# Mutating a helical minibinder against chitinase

The target is a chitinase from Triticinae, possibly one domain of it: MILRNYNYGIVGKGIKQDLLNHPELLEQNATLAFEAAIWRWMTPMKRKQPSAHDAFVGNWKPTKKDTLSKRYPGFGATMNILYGDAICGKGSIDNMNGIISHYQHYLDLMGVGAQHSGDNLDCADQVPFNPSSKSPDS

The starting binder is a 74-residue minibinder with three helices: DDDEESFLLELALALIPVREARKERRKSKSFDDDDDDEEIEELFEAFVKILGKLYPNLITPKVRKLIKKVFKEL

Co-folded model of the target and the binder:
Amino acid sequence: MILRNYNYGIVGKGIKQDLLNHPELLEQNATLAFEAAIWRWMTPMKRKQPSAHDAFVGNWKPTKKDTLSKRYPGFGATMNILYGDAICGKGSIDNMNGIISHYQHYLDLMGVGAQHSGDNLDCADQVPFNPSSKSPDS
Amino acid sequence: DDDEESFLLELALALIPVREARKERRKSKSFDDDDDDEEIEELFEAFVKILGKLYPNLITPKVRKLIKKVFKEL
Repeated sequence: MILRNYNYGIVGKGIKQDLLNHPELLEQNATLAFEAAIWRWMTPMKRKQPSAHDAFVGNWKPTKKDTLSKRYPGFGATMNILYGDAICGKGSIDNMNGIISHYQHYLDLMGVGAQHSGDNLDCADQVPFNPSSKSPDS
Repeated sequence: DDDEESFLLELALALIPVREARKERRKSKSFDDDDDDEEIEELFEAFVKILGKLYPNLITPKVRKLIKKVFKEL
């Protein structure tokens, strides 16, 4: 499974739940789990990073560091923001390939069509936004 | 109808984190097909309720049916 991608304290504050002391609420309450997921999607976790939403819709202008890290608007960058340490910068891997396939499948189910999935679907070559083992001082 | 297409596109993207959260929940429960079907229905209703609060004019009967199709595939 994809690793924890958001700080429980920050997410908990955003949806007004004590997730630091009660992380099990996300497993026990489907409504809270969805609120947390949507909040994560719409909210930048760091001041200098886009939200996943912004990275997808192009409401984010990559910096020079982003360009050197091959991070461009598209589905791949959204997954990098959310799960990058686990699935990005590792070449083509089955986990991310499966995620891309589900994304495209959902587009077909929604009637949008997988042909509208956009550019930069993968993050195989991208440097992760938030490496967990080399967290902020690295 | 660009607004609807853009909404559905982003919705498909946002369902990926929901799918990953559901996979984690399933690992912590005993498997039972009946329980899994009930969980899907509960998740669907919760998701539509949340979206109705965030996007009150976008959850039409058509969009609701499209969301349900995806939830059957989660």

The target's site is largely helical, with nonpolar side chains such as Phe34, Ile38, Trp41, Phe56, Phe75, Tyr106 and Met110. The binder's first helix makes most of the contacts, while the second meets the target around Phe34 and the third around Met110.

All structures and binding outcomes here are model predictions, not measurements. Every mutation is in the binder, and each variant is built on and compared with the baseline, the best design so far.

## Glu24Asp and Leu43Ile

Glu24 grazes the target's Met1, and Leu43 rests against its Ala30 and Phe34. What follows from shortening one and reshaping the other?

Result: The variant is expected to be a weaker binder, and the baseline stays. It has no reliable modelled placement. Isoleucine branches closer to the backbone and may fit Phe34 less well, though the two mutations cannot be separated.

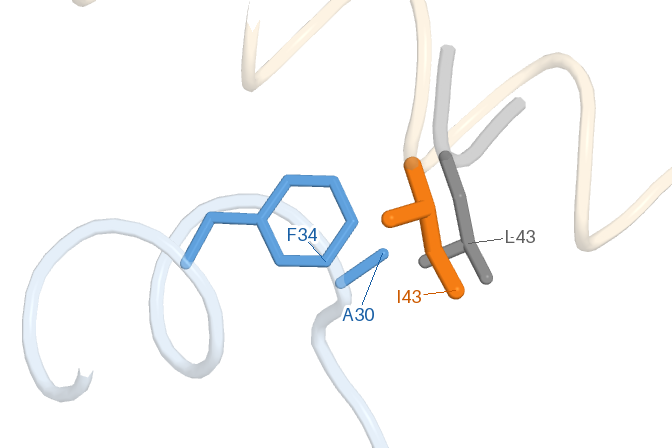
Leu43Ile overlaid on the baseline pose by target Ala30 and Phe34, with the old side chain gray, the new orange and target residues blue. Only one of the repeated predictions is pictured each time, with dashes for its possible hydrogen bonds; the discussion ignores those that don't recur across predictions.

## Ile16Val, Lys27Met and Phe71Glu

Ile16 nestles among the target's Phe75, Met79, His102, Tyr103 and Tyr106. Phe71 touches target Phe34, and Lys27 has no regular partner. How does this trio fare?

Result: It is predicted to bind worse and is dropped. Its position on the target is uncertain, but valine could underfill the pocket, and glutamate puts a charge where two aromatic rings met.

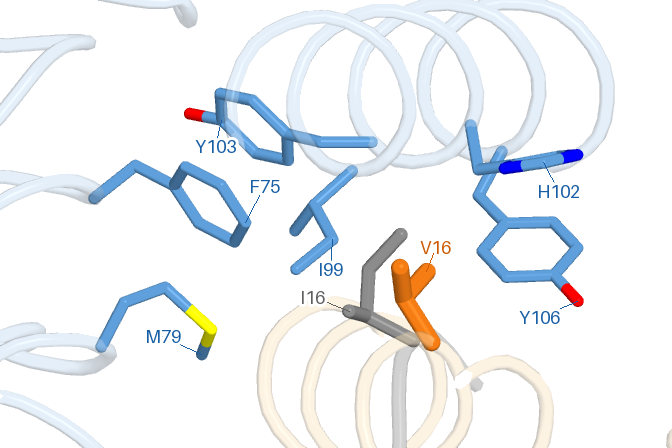
Ile16Val among target Phe75, Met79, Ile99, His102, Tyr103 and Tyr106.

## Glu5Ser, Glu10Ile and Ile67Val

Glu5 lies against target Val112, Glu10 hydrogen-bonds to target Trp41 and His53, and Ile67 brushes target Met110. What happens when both acids go and Ile67 shrinks?

Result: The mutations are expected to reduce affinity, so the baseline holds. No dependable complex emerges. Isoleucine cannot make Glu10's side-chain hydrogen bonds, which is one possible cost.

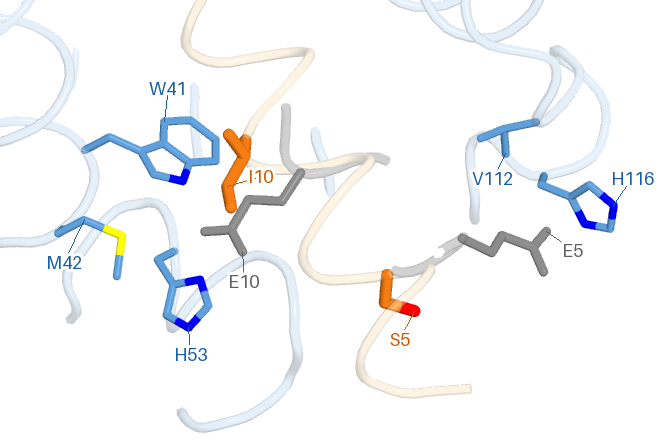
Glu10Ile and Glu5Ser overlaid on the baseline pose near target Trp41, His53 and Val112.

## Arg25Ile, Ser28Ala and Glu73Leu

Arg25 hydrogen-bonds to the backbone of target Glu27. Glu73 bonds to target His105 and touches Leu109, while Ser28 has no lasting contact. What do three nonpolar replacements do?

Result: They are predicted to destabilize the complex and are not kept. The binding arrangement is unresolved. The new side chains may give up hydrogen bonds without adding useful packing.

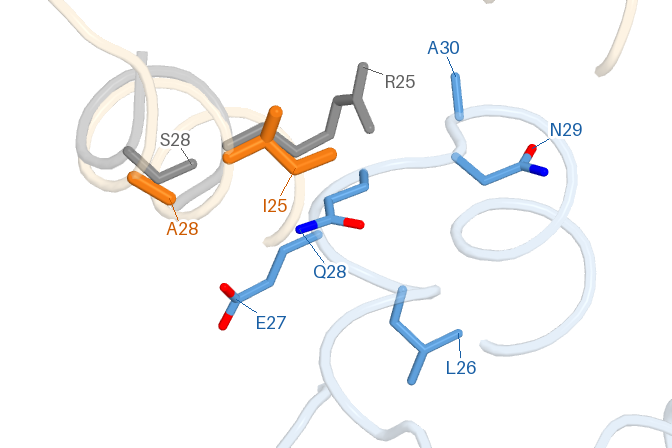
Arg25Ile and Ser28Ala beside target Leu26 through Ala30.

## Pro17Ser and Glu20Trp

Pro17 only skims the target's Ala37, Leu82 and Tyr83, and Glu20 its Met1, Ile2, Tyr83 and Ile99. How do a small polar residue and a large ring do here?

Result: This design is predicted to bind worse, leaving the baseline unchanged. With no trustworthy structure, we can only suggest that serine offers little to nonpolar neighbors, or that tryptophan is too bulky.

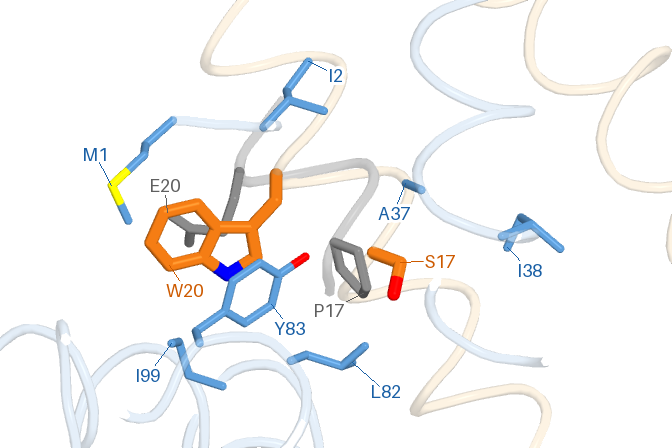
Pro17Ser and Glu20Trp near target Ala37, Leu82, Tyr83 and Ile99.

## Leu9Met, Ile16Tyr and Val70Trp

Leu9 contacts target Phe56 and Leu107, Ile16 occupies its aromatic-lined pocket, and Val70 meets target Tyr106, Leu109 and Met110. What is the effect of longer or larger side chains?

Result: A weaker binder is expected, and it is set aside. The model cannot place it with confidence. The new rings may crowd spaces that smaller branched residues already fill.

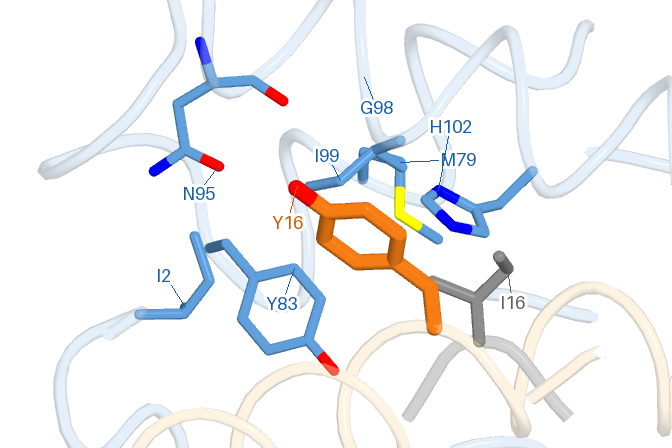
Ile16Tyr overlaid on the baseline pose near target Met79, Tyr83, Ile99 and His102.

## Glu10Val, Ala46Pro and Val70Arg

Glu10 bonds to target Trp41 and His53, Ala46 touches target Thr31, and Val70 sits against target Tyr106, Leu109 and Met110. Which way does this combination go?

Result: It is expected to reduce affinity, and the starting design remains the baseline. No clear binding mode appears. Possible causes include lost hydrogen bonds, a proline disturbing the second helix, and a long, charged side chain on a nonpolar patch.

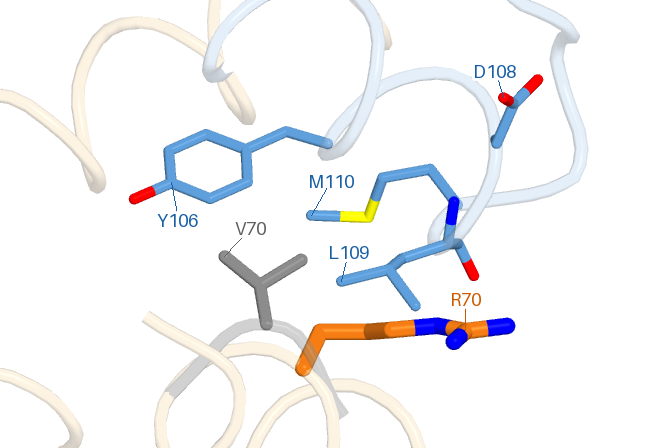
Val70Arg overlaid on the baseline pose by target Tyr106, Leu109 and Met110.

## Pro17Ile and Arg25Phe

Pro17 lightly contacts target Ala37, Leu82 and Tyr83, and Arg25 bonds to the backbone of target Glu27. What if both become large and hydrophobic?

Result: The variant is predicted to bind far better and becomes the baseline. Ile17 presses against target Ala37, Trp41 and Leu82, and Phe25 lies along Glu27. Binder Lys69 loses its bond to the backbone of target Leu109. Isoleucine plausibly fills space that proline left open while restoring a backbone NH to the helix, but either mutation could drive the gain.

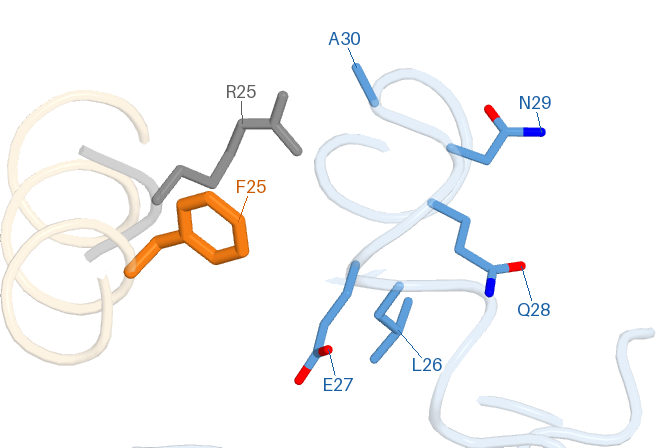
Arg25Phe beside target Leu26 through Ala30.

## Arg19Val and Leu54Arg

Arg19 leans on target His102 and hydrogen-bonds to it, while Leu54 just reaches target Ile38. What comes of removing one arginine and adding another?

Result: The pair is predicted to destabilize the complex greatly, so neither is kept. The modelled placement is unreliable. Valine cannot supply the bond to His102, and Arg54 would bring charge near a hydrophobic surface.

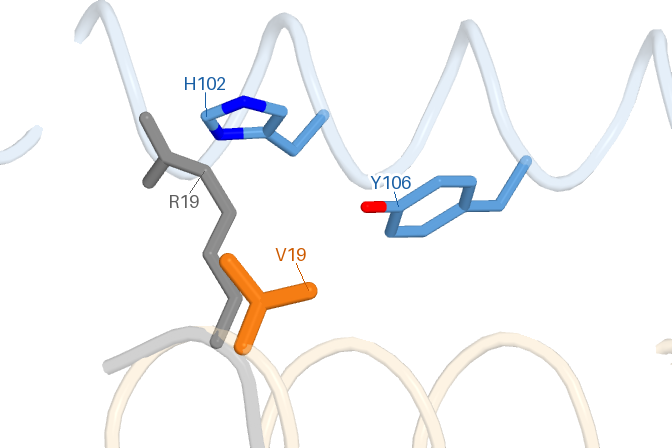
Arg19Val near target His102 and Tyr106.

## Val18Tyr, Glu24Leu and Glu73Thr

Val18 touches target Phe34. In this baseline, Glu24 bonds to the backbone of target Met1, and Glu73 to target His105. How does the interface take these replacements?

Result: The variant is expected to be a much weaker binder and is discarded. It finds no well-defined position. Tyrosine may be too large beside Phe34, which the other two helices also contact.

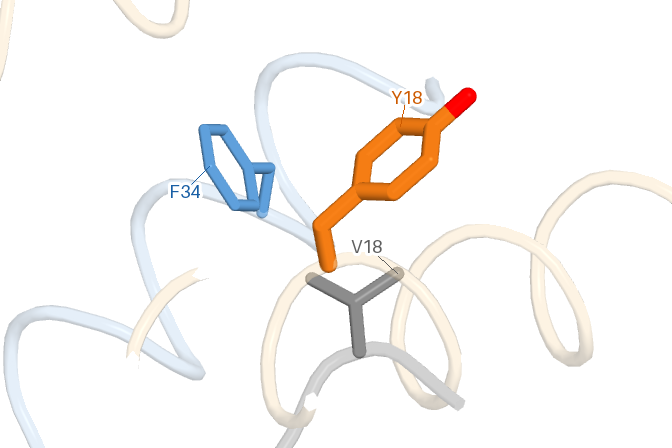
Val18Tyr next to target Phe34.

## Ala12Glu and Arg19Gln

Ala12 sits close against target Tyr103, Leu107 and Met110, and Arg19 bonds to target His102. What do glutamate and glutamine make of these positions?

Result: This variant is predicted to bind far worse, and the baseline stands. There is no credible complex to inspect. Glutamate probably forces bulk and charge into a tight nonpolar space, and glutamine may lack arginine's reach.

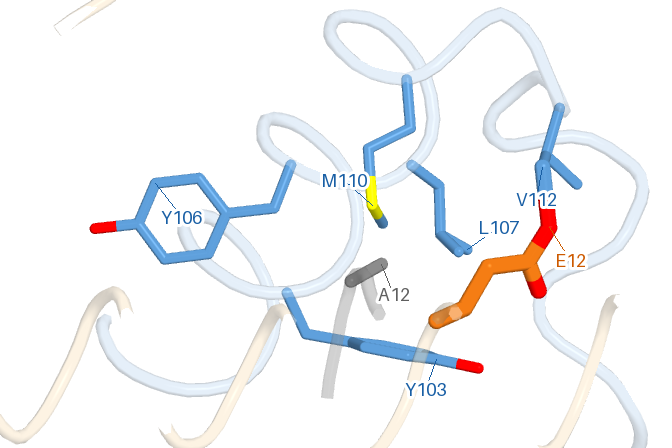
Ala12Glu among target Tyr103, Tyr106, Leu107, Met110 and Val112.

## Leu8Ala, Leu9Met and Glu20Asp

Leu8 covers target Met110 and Val112. Leu9 meets target Phe56, Leu107, Val112 and His116, and Glu20 now rests on target Tyr83 and Ile99. What happens with two side chains shortened and one unbranched?

Result: Affinity is expected to fall sharply, and the variant is dropped. Its docking is uncertain. Alanine and aspartate may no longer reach their partners, while methionine's share is unknown.

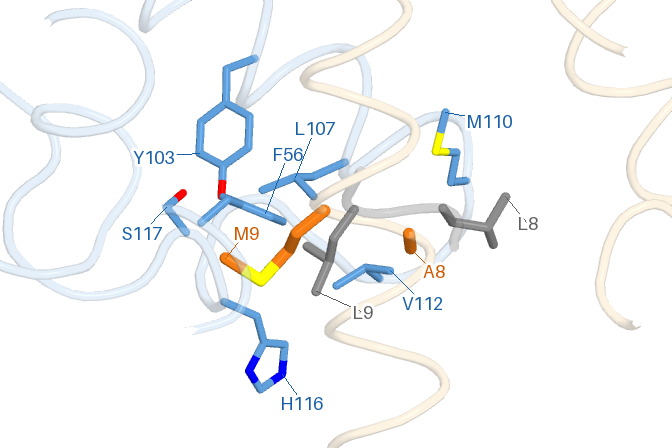
Leu9Met and Leu8Ala near target Phe56, Leu107, Met110 and Val112.

## Glu20Gln and Leu66Asn

Glu20 contacts target Tyr83 and Ile99, and Leu66 contacts target Met110. What is the effect of an amide at each position?

Result: The mutations are predicted to stabilize the complex, and both join the baseline. Gln20 keeps the same partners. Asn66 touches target Leu109 and Met110 and hydrogen-bonds to the Leu109 backbone. That bond may help, as may removing the charge beside Ile99 while preserving side-chain length.

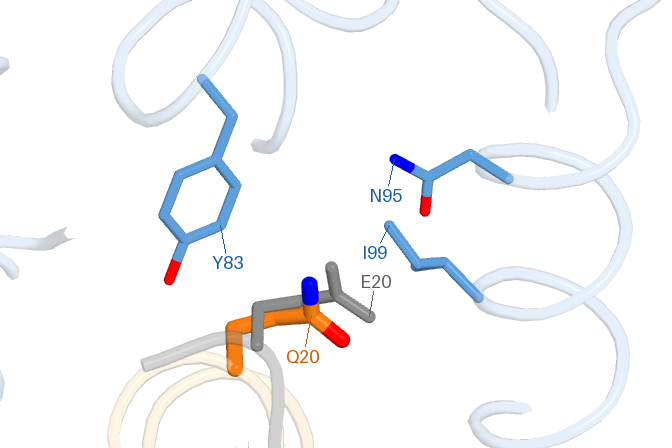
Glu20Gln near target Tyr83, Asn95 and Ile99.

## Leu11Phe, Glu42Ile and Leu74Met

Leu11 lies against target Met110, while Glu42 and Leu74 make glancing contact with target Thr31 and Tyr106, respectively. How do three hydrophobic replacements fare?

Result: A far weaker binder is expected, so the baseline is retained. No convincing placement is found. Phenylalanine may crowd Met110, but the old contacts do not single out a cause.

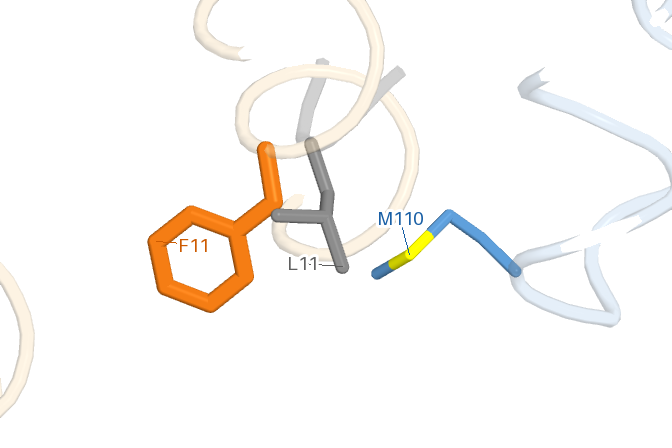
Leu11Phe beside target Met110.

## Leu9Lys, Leu13Pro and Ser30Gly

Leu9 contacts target Phe56, Leu107 and His116, and Leu13 contacts target Phe56, Phe75 and Thr78. Ser30, in a loop, has no consistent partner. What do lysine, proline and glycine bring?

Result: The variant is predicted to bind better and takes over as the baseline. Lys9 lies against target Val112, Pro13 sits among target Trp41, Phe56, Phe75 and Tyr103, and Gly30 stays unengaged. Binder Glu10 trades its bond to target Trp41 for one to the Ile2 backbone. Proline usually strains a helix, but its compact ring may suit this aromatic cluster. The contacts do not settle which mutation helps.

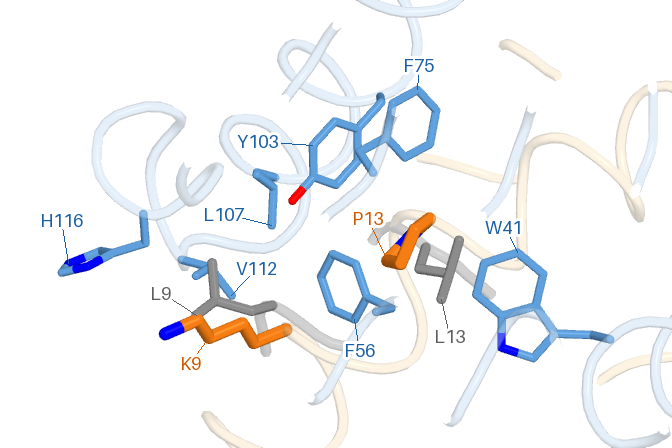
Leu13Pro and Leu9Lys near target Trp41, Phe56, Phe75, Tyr103 and Val112.

## Glu24Asp, Phe25Met and Leu51Ile

Glu24 now forms a salt bridge with target Lys134. Phe25 stretches along target Glu27 through Ala30, and Leu51 brushes target Ile38. Where do these conservative swaps lead?

Result: The variant is predicted to bind about as well, and the baseline stays. Asp24 loses the salt bridge, Met25 keeps phenylalanine's partners, and Ile51 settles against target Ile38. The changes may offset one another, or each may matter little.

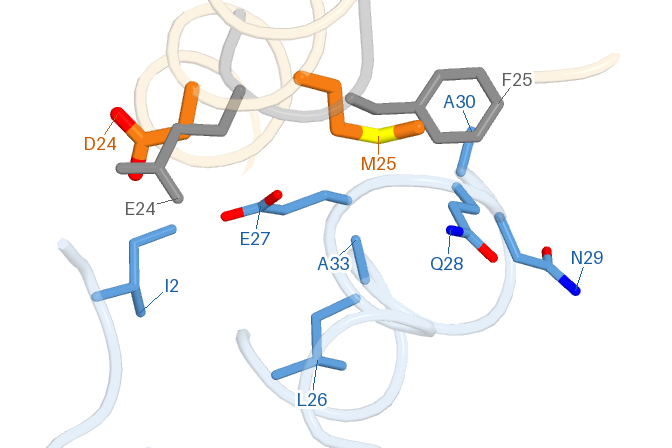
Phe25Met and Glu24Asp near target Ile2 and Leu26 through Ala30.

## Glu5Arg, Glu24Ile and Leu74Met

Glu5 grazes target Val112, Glu24 pairs with target Lys134, and Leu74 now rests on target Tyr106. What follows from reversing one charge, removing another and changing the terminal residue?

Result: The mutations are expected to enhance affinity and are carried forward. Arg5 hydrogen-bonds to target His116 and the Val112 backbone, while Ile24 and Met74 only skim target Glu27 and Tyr106. Arginine's reach and hydrogen-bond donors offer a plausible explanation, though it is not tested alone. Leu74Met also appears in an earlier, discarded variant, so its own effect is unclear.

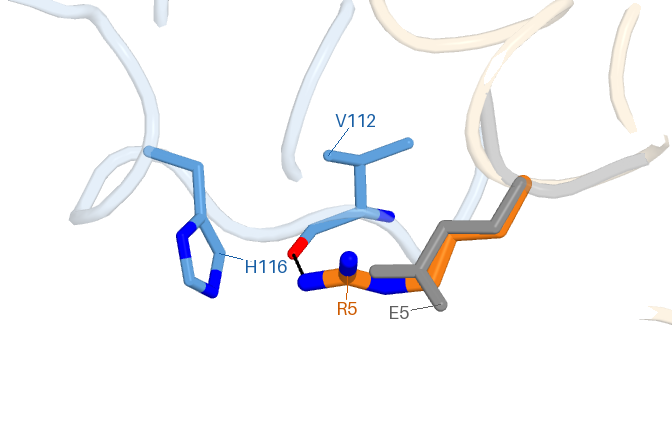
Glu5Arg beside target Val112 and His116.

## The final design

This last baseline is the best overall. It carries Glu5Arg, Leu9Lys, Leu13Pro, Pro17Ile, Glu20Gln, Glu24Ile, Arg25Phe, Ser30Gly, Leu66Asn and Leu74Met. It is predicted to bind far better than the start, with a confidently modelled interface.

Its sequence is: DDDERSFLKELAPALIIVRQARKIFRKSKGFDDDDDDEEIEELFEAFVKILGKLYPNLITPKVRKNIKKVFKEM

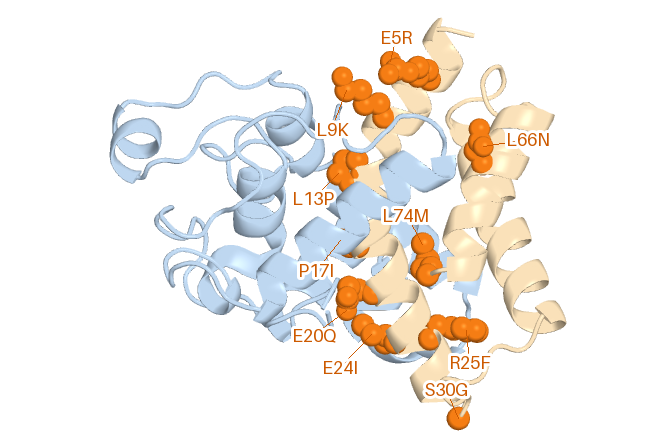
The final complex, with the target pale blue, the binder pale orange and side chains that differ from the start as orange spheres.

## What this target wants from a binder

Because mutations come in groups, these preferences are inferences. The predictions favor a first helix with closely fitted nonpolar side chains: small Ala12 against target Tyr103 and Leu107, compact Pro13 in the aromatic cluster, Ile16 between target Phe75 and Tyr106, and Ile17 by target Trp41 and Leu82. Binder Val18, Leu43, Phe47, Ile50 and Phe71 surround target Phe34, while Leu8 and Val70 cover target Met110.

Around this core, the predictions favor long polar side chains: Arg5 for target Val112 and His116, Glu10 beside target His53, Arg19 for target His102, and neutral Gln20, which in the final model bonds to the backbone of target Asp137. At binder position 25, phenylalanine or methionine can lie along target Glu27 through Ala30. The salt bridge from position 24 appears dispensable.

The predictions disfavor variants that put charge at binder positions 12, 70 or 71, add large rings at 11, 16, 18, 20 or 70, shorten 8, 16 or 19, or make position 10 hydrophobic.